Q: The target is an FeS cluster biogenesis domain-containing protein from Carnobacteriaceae: MFLTLTDTAIERLKKIQEQHSGQIALYYNRITGGYACGIVGTFSLKLLTSPSEELNDTIDSTIGKIAVQKERLNDLSENVVLDYKKSKNSLILRSDAGLINDDVTVLDNDNNKLF

The starting binder is an antibody Fv: VH: QVQLVQSGAEVKKPGASVKVSCKAFGYNFTDYTIHWVRQAPGQGLEWVGWILLRRGRTNYAQKFQGRVTMTRDTSISTAYMELSRLRSDDTAVYYCARSDNLLTLFDIWGQGTMVTVSS VL: DIQMTQSPSSVSASVGDRVTIACRASESIEFYLNWYQQRPGKAPQLLIYAADSLASGVPSRFSGSGSGTDFTLTINSLQPEDFATYYCQQYWTEDHTFGGGTKLEIK

In silico complex, binder last:
Amino acid sequence: MFLTLTDTAIERLKKIQEQHSGQIALYYNRITGGYACGIVGTFSLKLLTSPSEELNDTIDSTIGKIAVQKERLNDLSENVVLDYKKSKNSLILRSDAGLINDDVTVLDNDNNKLF
Amino acid sequence: QVQLVQSGAEVKKPGASVKVSCKAFGYNFTDYTIHWVRQAPGQGLEWVGWILLRRGRTNYAQKFQGRVTMTRDTSISTAYMELSRLRSDDTAVYYCARSDNLLTLFDIWGQGTMVTVSS
Amino acid sequence: DIQMTQSPSSVSASVGDRVTIACRASESIEFYLNWYQQRPGKAPQLLIYAADSLASGVPSRFSGSGSGTDFTLTINSLQPEDFATYYCQQYWTEDHTFGGGTKLEIK
């Protein structure tokens, strides 16, 4: 399992980290709630400033090791790409199986949106 | 060739200030962070602080708060560290090192600048 | 503040030996630990990053291990150029603390 960050994604993340501290993690965020059969989430990035019990495994990436949720590795293919589209001002996560998330958010430890 | 070149050795008296420069070659200066690390004679490495070069944001080790100032001039790809109210125990080799914002890897180090503080 | 403690402070060994150096953090830094090698009179050089990943151009006789608070640098089949001082460094927080160093000397 490998996460490729494109040059434009790297450039965008550097700018975010100039204003917000933290170590980058790949985080499955349960941002949709409600009735049990309608619960859905998607992948976001986290900037960690404190340890997280959920982020209990690692993957290799273009920028070295990235923390991940072990239980969510099955939701990812062998090759995953994080890209940035300037025209949409959005981070894009894709896999071998297709698009995962076309508007990847960046969160702090408390799930407050940073981007 | 990617490199960091520091200013020459300095001899100072207690109570004075010193300003060390670190000029970058061969890469896009503002894409990186410059860290300052010192080493007293016969001693280990001591982290002094860093400066994010694009916006000039700094972070200093608590020991140096109030005595150290880190600046840069992006037009000449040069970072600076100024240490004031010098004491004899500030005698050390002062290194600059670059790192990527995403990874804190000190992959390129300057040659070091010896600062001697003696009465 | 995260304190980094290295042990031993020095070790004597012969060419061909296997040497192990320890680094302990005062609180969990997960895997955010680097190792540096400093030869006499030279600036430090990156050896290991993220606890166990070899930096570019570093020989495979070097390895790192550990997570949380306890970390180890191992040198298999020691070579003459390996006699140096070794430093661990945490980068979990923005104030990047170094260990006190371990001097590796020829026996």

Where is the site?

A: It spans a helix from Ile10 to Gln19, the loop and strand running on to Ile24, and strands and loops between Leu48 and Ala67. Target residues have no prefix, while H: and L: mark the binder's heavy and light chains, each numbered sequentially. All structures and binding outcomes here are computed rather than measured.

Q: Is the H:Leu102→Gln mutant, in CDR-H3, worse at binding than the start?

A: Yes, it is predicted to be worse. Neither version is placed reliably on the target, so contacts cannot explain why. The start remains the baseline, the best design so far and the one each mutant is built on.

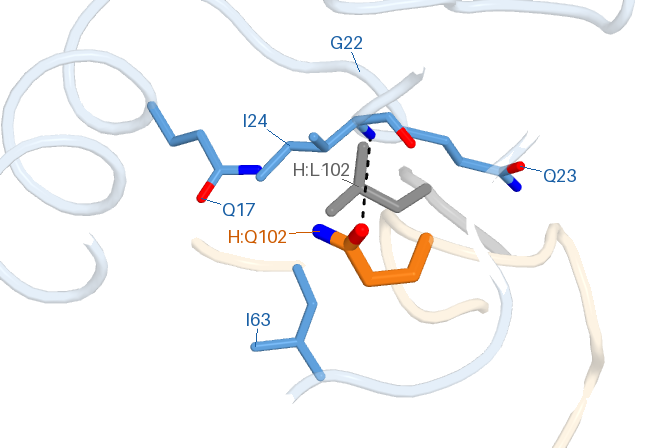
H:Leu102→Gln near Gln17, Ile24 and Ile63, with the old binder overlaid on the new pose, the old side chain gray, the new one orange and target residues blue. Only one of the repeated predictions is pictured each time, with dashes for its possible hydrogen bonds; only those that persist from model to model count as bonds in the text.

Q: Would L:Phe31→Trp, in CDR-L1, make the binder better?

A: Probably not; it looks worse. The docking is uncertain with either ring, leaving no structural explanation, and phenylalanine stays.

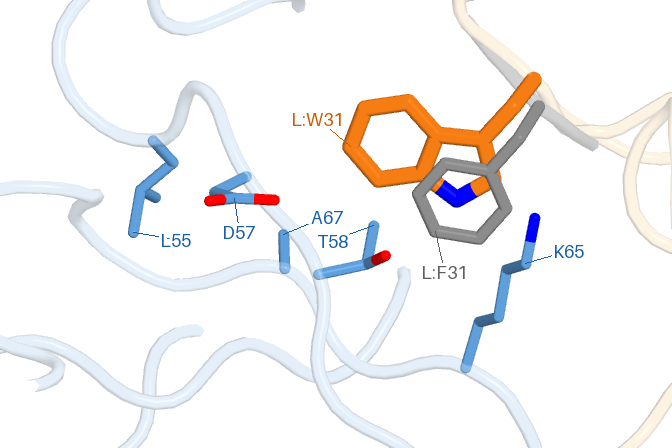
L:Phe31→Trp near Thr58, Lys65 and Ala67.

Q: What would you expect L:Trp92→Leu, in CDR-L3, to do to binding?

A: Probably strengthen it greatly. The binder, previously without a dependable placement, now has one, with leucine against Ser50 and Pro51. The smaller side chain may fit beside this target loop where the bulky indole cannot. This mutant becomes the baseline.

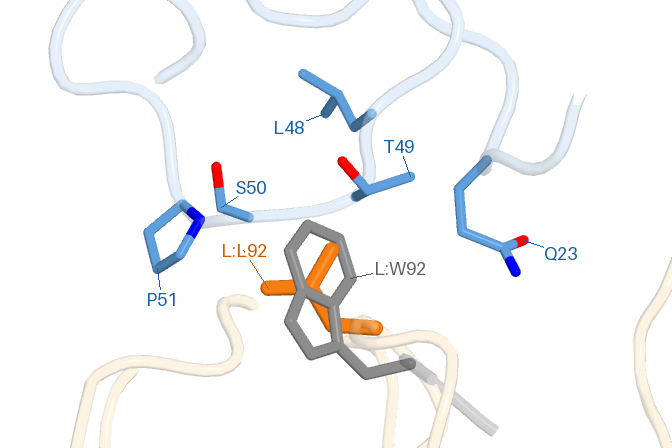
L:Trp92→Leu beside Leu48, Ser50 and Pro51.

Q: Does L:Asp52→Ser, in CDR-L2, give the target a stronger partner?

A: No, a weaker one is predicted. Aspartate forms a salt bridge with Lys65, whereas serine offers only a hydrogen bond, so the charge seems to matter. A new hydrogen bond from H:Arg57 to the Gln17 backbone apparently does not compensate.

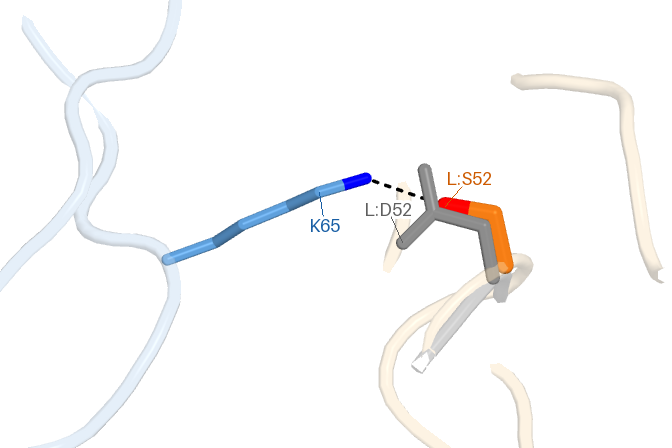
L:Asp52→Ser beside Lys65.

Q: True or false: H:Arg54→Leu, in CDR-H2, changes binding very little.

A: True, as modelled. Leucine still rests against Glu18 but gives up arginine's salt bridge to it, while H:Leu102 gains contact with Ile63. The bridge may be worth little, or the new packing may offset its loss. The baseline stands.

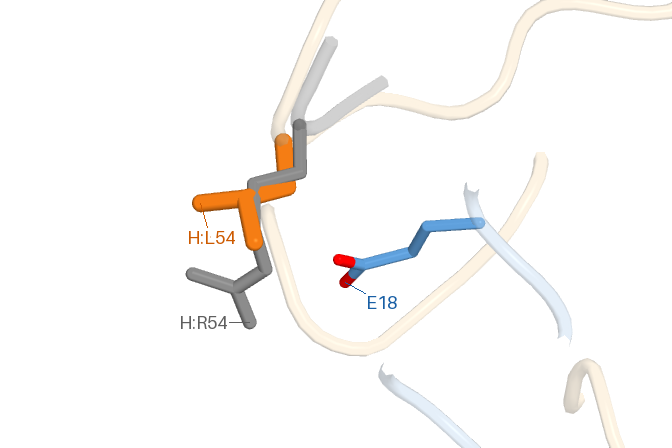
H:Arg54→Leu beside Glu18.

Q: Is H:Asp100→Arg, in CDR-H3, worse at binding than the baseline?

A: Yes, it is computed to be worse. Aspartate pairs with Lys14 on the helix, while arginine finds no lasting contact. Reversing the charge removes that salt bridge, which likely outweighs the new packing of H:Leu102 against Ile24 and Ile63.

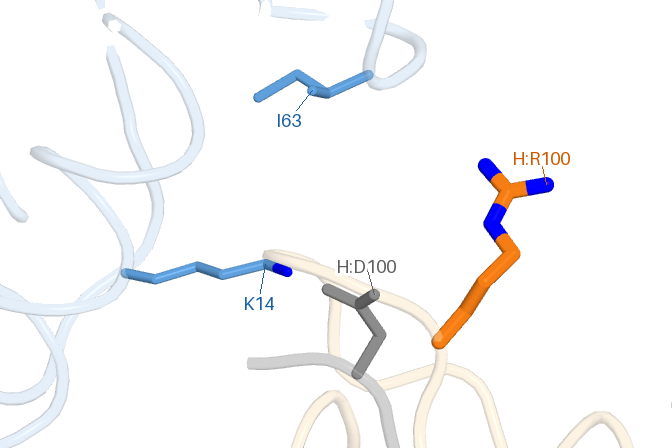
H:Asp100→Arg with Lys14 and Ile63.

Q: Would H:Arg54→Lys make the binder better?

A: Probably, yes. Lysine touches Glu18, here without arginine's salt bridge. Nearby, H:Trp50 gains contact with Ser21 and H:Leu52 with Gln19. Against that, H:Asp31 comes close to the like-charged Glu18, and hydrogen bonds disappear from H:Arg57 to Ser21 and from L:Glu30 to the target's Ser52 backbone. Since leucine brings no gain, a slim, positive side chain may help the loop settle, though these mixed changes leave the cause unclear. Lysine is carried forward.

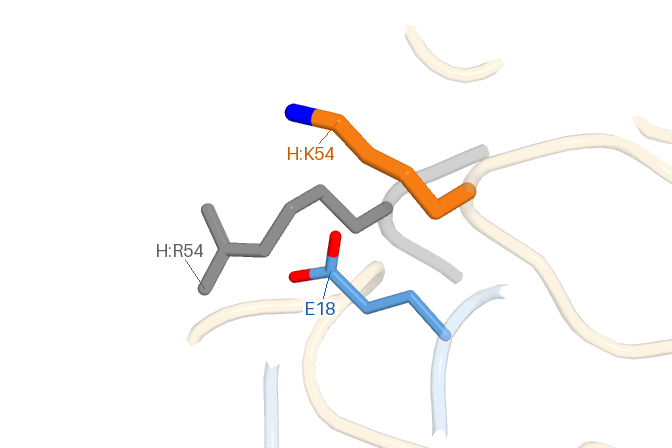
H:Arg54→Lys beside Glu18.

Q: What should H:Leu102→Glu do to binding strength, if anything?

A: Probably weaken it severely. In the baseline, leucine lies against Leu13, Lys14 and Ile24, between helix and strand. With glutamate, the complex has no reliable arrangement. Burying a charge among these largely nonpolar surfaces is a plausible cost.

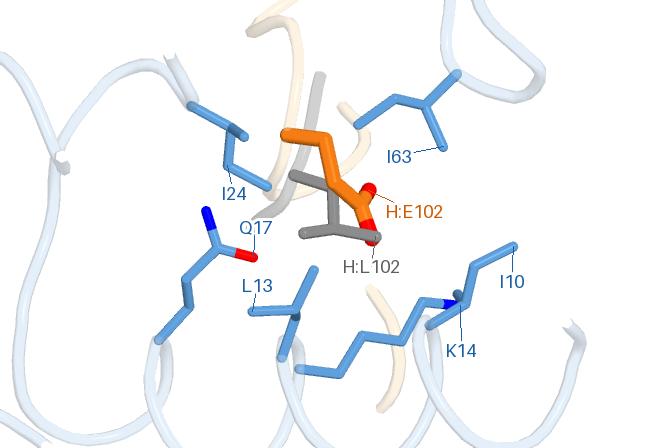
H:Leu102→Glu among Leu13, Lys14 and Ile24.

Q: Does H:Leu102→Tyr make a stronger partner than the baseline?

A: No, a far weaker one is expected. Tyrosine hydrogen-bonds to the Ile10 backbone and touches Ile10, Lys14, Gln17, Ile24 and Ile63, and H:Lys54 gains a salt bridge with Glu18. But leucine's Leu13 contact goes, as do the H:Asn101 backbone hydrogen bond to Gln17 and the H:Leu52 contact with Gln19. The large ring may push its neighbours out of place despite its own extra contacts. Leucine stays.

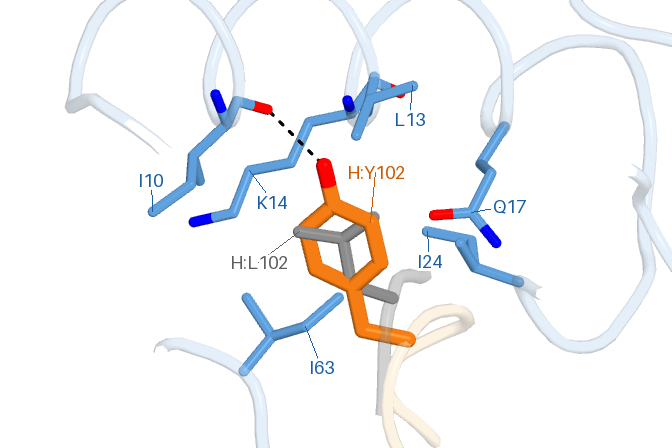
H:Leu102→Tyr among Ile10, Lys14, Gln17, Ile24 and Ile63.

Q: True or false: L:Thr93→Gly, in CDR-L3, makes little difference to binding.

A: False; predicted binding deteriorates sharply. Threonine only grazes Thr49, Ser50 and Pro51, and glycine grazes just Thr49, which hardly explains so large a drop. Farther away, H:Trp50 loses Ser21 and H:Leu52 loses Gln19, although H:Asp31 also moves clear of Glu18. Glycine's flexibility may loosen the loop and shift how the whole Fv sits.

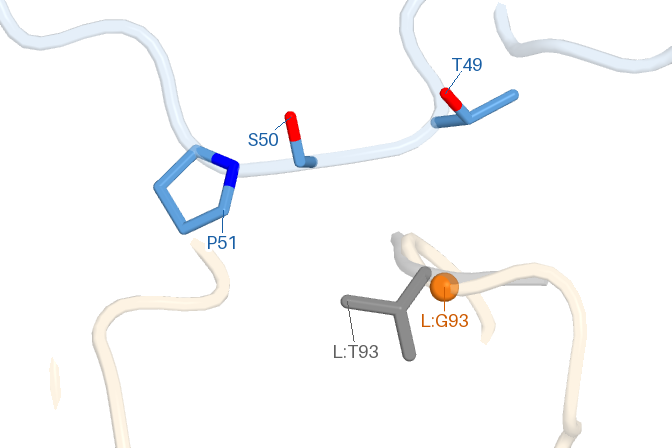
L:Thr93→Gly near Thr49, Ser50 and Pro51.

Q: Is L:Glu30→Arg, in CDR-L1, worse at binding than the baseline?

A: No, they are predicted to be comparable. Glutamate scarcely reaches Leu55, Asn56 and Ala67. Arginine lies against Asn56 and hydrogen-bonds to the backbones of Leu55 and Asn56, but those bonds may merely replace ones to water. The mutation is not kept.

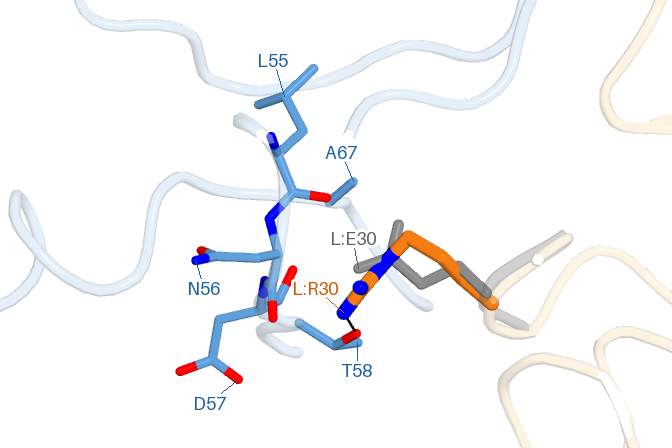
L:Glu30→Arg near Leu55, Asn56 and Ala67.

Q: Would L:Phe31→Leu improve the binder?

A: Probably not; it looks worse. Phenylalanine covers Thr58, Lys65 and Ala67, while leucine reaches only Thr58, and the backbone hydrogen bond from L:Ala50 to Lys65 is lost. Being hydrophobic seems insufficient here without the ring's flat reach across the strands.

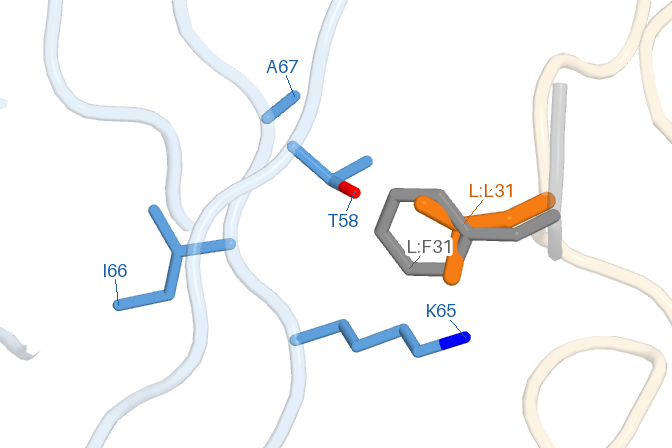
L:Phe31→Leu with Thr58, Lys65, Ile66 and Ala67.

Q: What effect would you expect from L:Glu30→Phe?

A: Probably stronger binding. Where glutamate only brushes the surface, phenylalanine lies across Leu55, Asn56, Asp57, Thr58 and Ala67. Elsewhere, L:Glu27 loses contact with Pro51, and H:Asp31 no longer sits close to Glu18. Broad aromatic packing may provide what arginine's hydrogen bonds do not, perhaps helped by the eased repulsion. This is the new baseline.

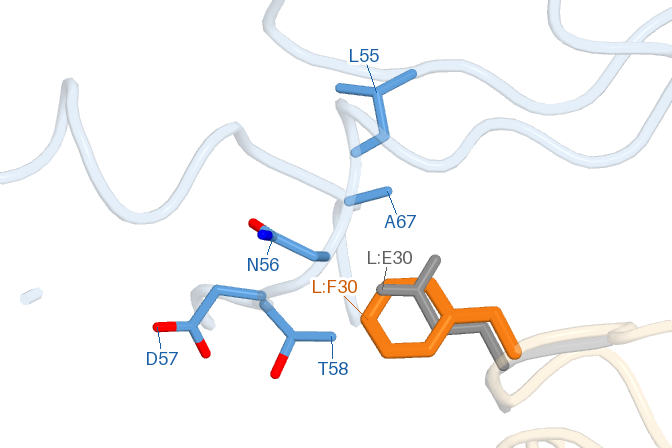
L:Glu30→Phe with Leu55, Asn56, Asp57, Thr58 and Ala67.

Q: Does L:Glu94→Lys, in CDR-L3, give the target a stronger partner?

A: No, a weaker one, by prediction. Glutamate touches Ser21 and Thr49 and hydrogen-bonds to Ser21, while lysine keeps only Thr49. The serine probably needs a hydrogen-bond acceptor, which lysine's side chain cannot supply.

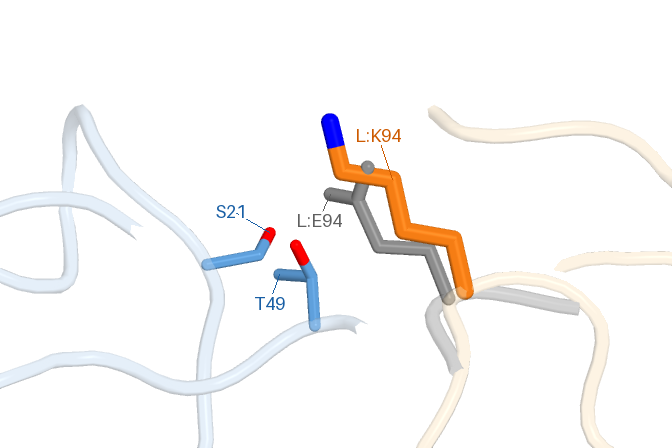
L:Glu94→Lys beside Ser21 and Thr49.

Q: True or false: H:Thr104→Ser, in CDR-H3, changes binding very little.

A: True, as computed. Both side chains hydrogen-bond to Gln23, suggesting that the hydroxyl is enough and threonine's methyl adds little. The baseline keeps threonine.

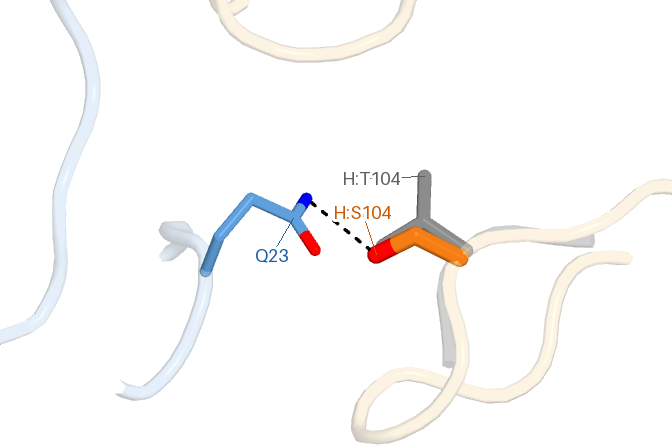
H:Thr104→Ser beside Gln23.

Q: With L:Phe30 now next door, is L:Phe31→Leu worse at binding than the baseline?

A: Yes, it is again predicted to be worse. Leucine holds Thr58 but loses Lys65 and Ala67, and the L:Ala50 backbone bond to Lys65 goes too. The neighbouring ring apparently cannot stand in for this one.

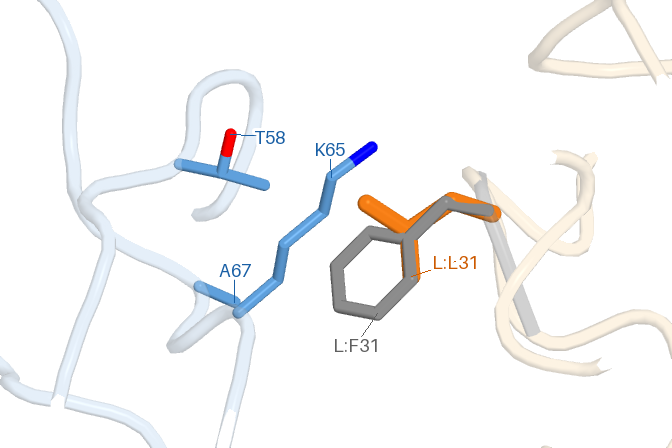
L:Phe31→Leu with Thr58, Lys65 and Ala67.

Q: Would L:Tyr32→Gln, in CDR-L1, make the binder better?

A: Probably not; it looks far worse. Tyrosine rests on Gln23 and Leu48, and glutamine retains only Gln23. Backbone hydrogen bonds from L:Ala50 to Lys65 and L:Tyr91 to Gln23 also vanish. L:Ile2 and L:Glu27 pick up Pro51, and L:Phe31 picks up Ile66, which suggests that the light chain shifts without the ring to brace it.

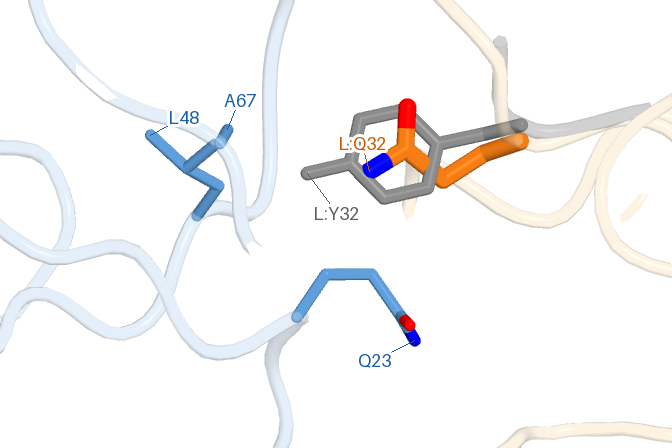
L:Tyr32→Gln near Gln23, Leu48 and Ala67.

Q: Which design comes out best overall?

A: The one carrying L:Trp92→Leu + H:Arg54→Lys + L:Glu30→Phe. It has a confidently modelled interface and is predicted to bind far better than the start. Its sequence is: VH: QVQLVQSGAEVKKPGASVKVSCKAFGYNFTDYTIHWVRQAPGQGLEWVGWILLKRGRTNYAQKFQGRVTMTRDTSISTAYMELSRLRSDDTAVYYCARSDNLLTLFDIWGQGTMVTVSS VL: DIQMTQSPSSVSASVGDRVTIACRASESIFFYLNWYQQRPGKAPQLLIYAADSLASGVPSRFSGSGSGTDFTLTINSLQPEDFATYYCQQYLTEDHTFGGGTKLEIK

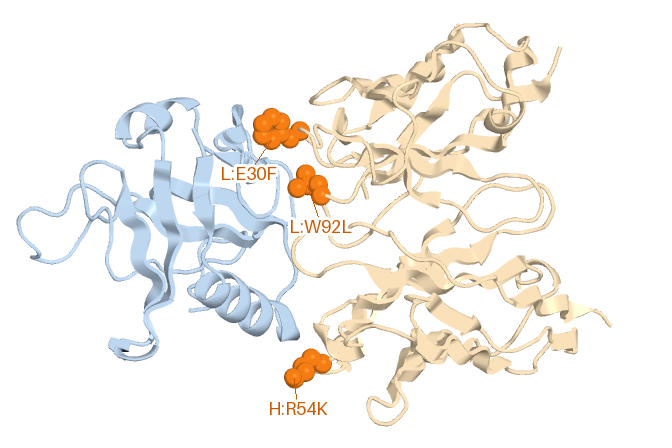
The whole complex, with the target pale blue, the binder pale orange and the side chains that differ from the start as orange spheres.

Q: What does this target want from a binder?

A: On the light chain, the predictions favor a row of aromatic rings: L:Phe30 and L:Phe31 over the surface around Thr58 and Ala67, and L:Tyr32 on Gln23 and Leu48. They favor medium-sized nonpolar side chains in L:Leu92, beside Pro51, and H:Leu102, against the helix at Lys14.

Around that packing, they favor matched polar groups: acidic L:Asp52 for Lys65, acidic H:Asp100 near Lys14, and L:Glu94 as an acceptor for Ser21. H:Lys54 does better than arginine or leucine, and forms a salt bridge with Glu18 in the final model. Serine serves as well as H:Thr104 opposite Gln23.

They disfavor tryptophan in place of L:Leu92 or L:Phe31, and polar, charged or bulky replacements for H:Leu102. They also argue against removing the rings of L:Phe31 or L:Tyr32, giving up those acidic side chains, or putting glycine in place of L:Thr93, which appears to matter despite hardly meeting the target.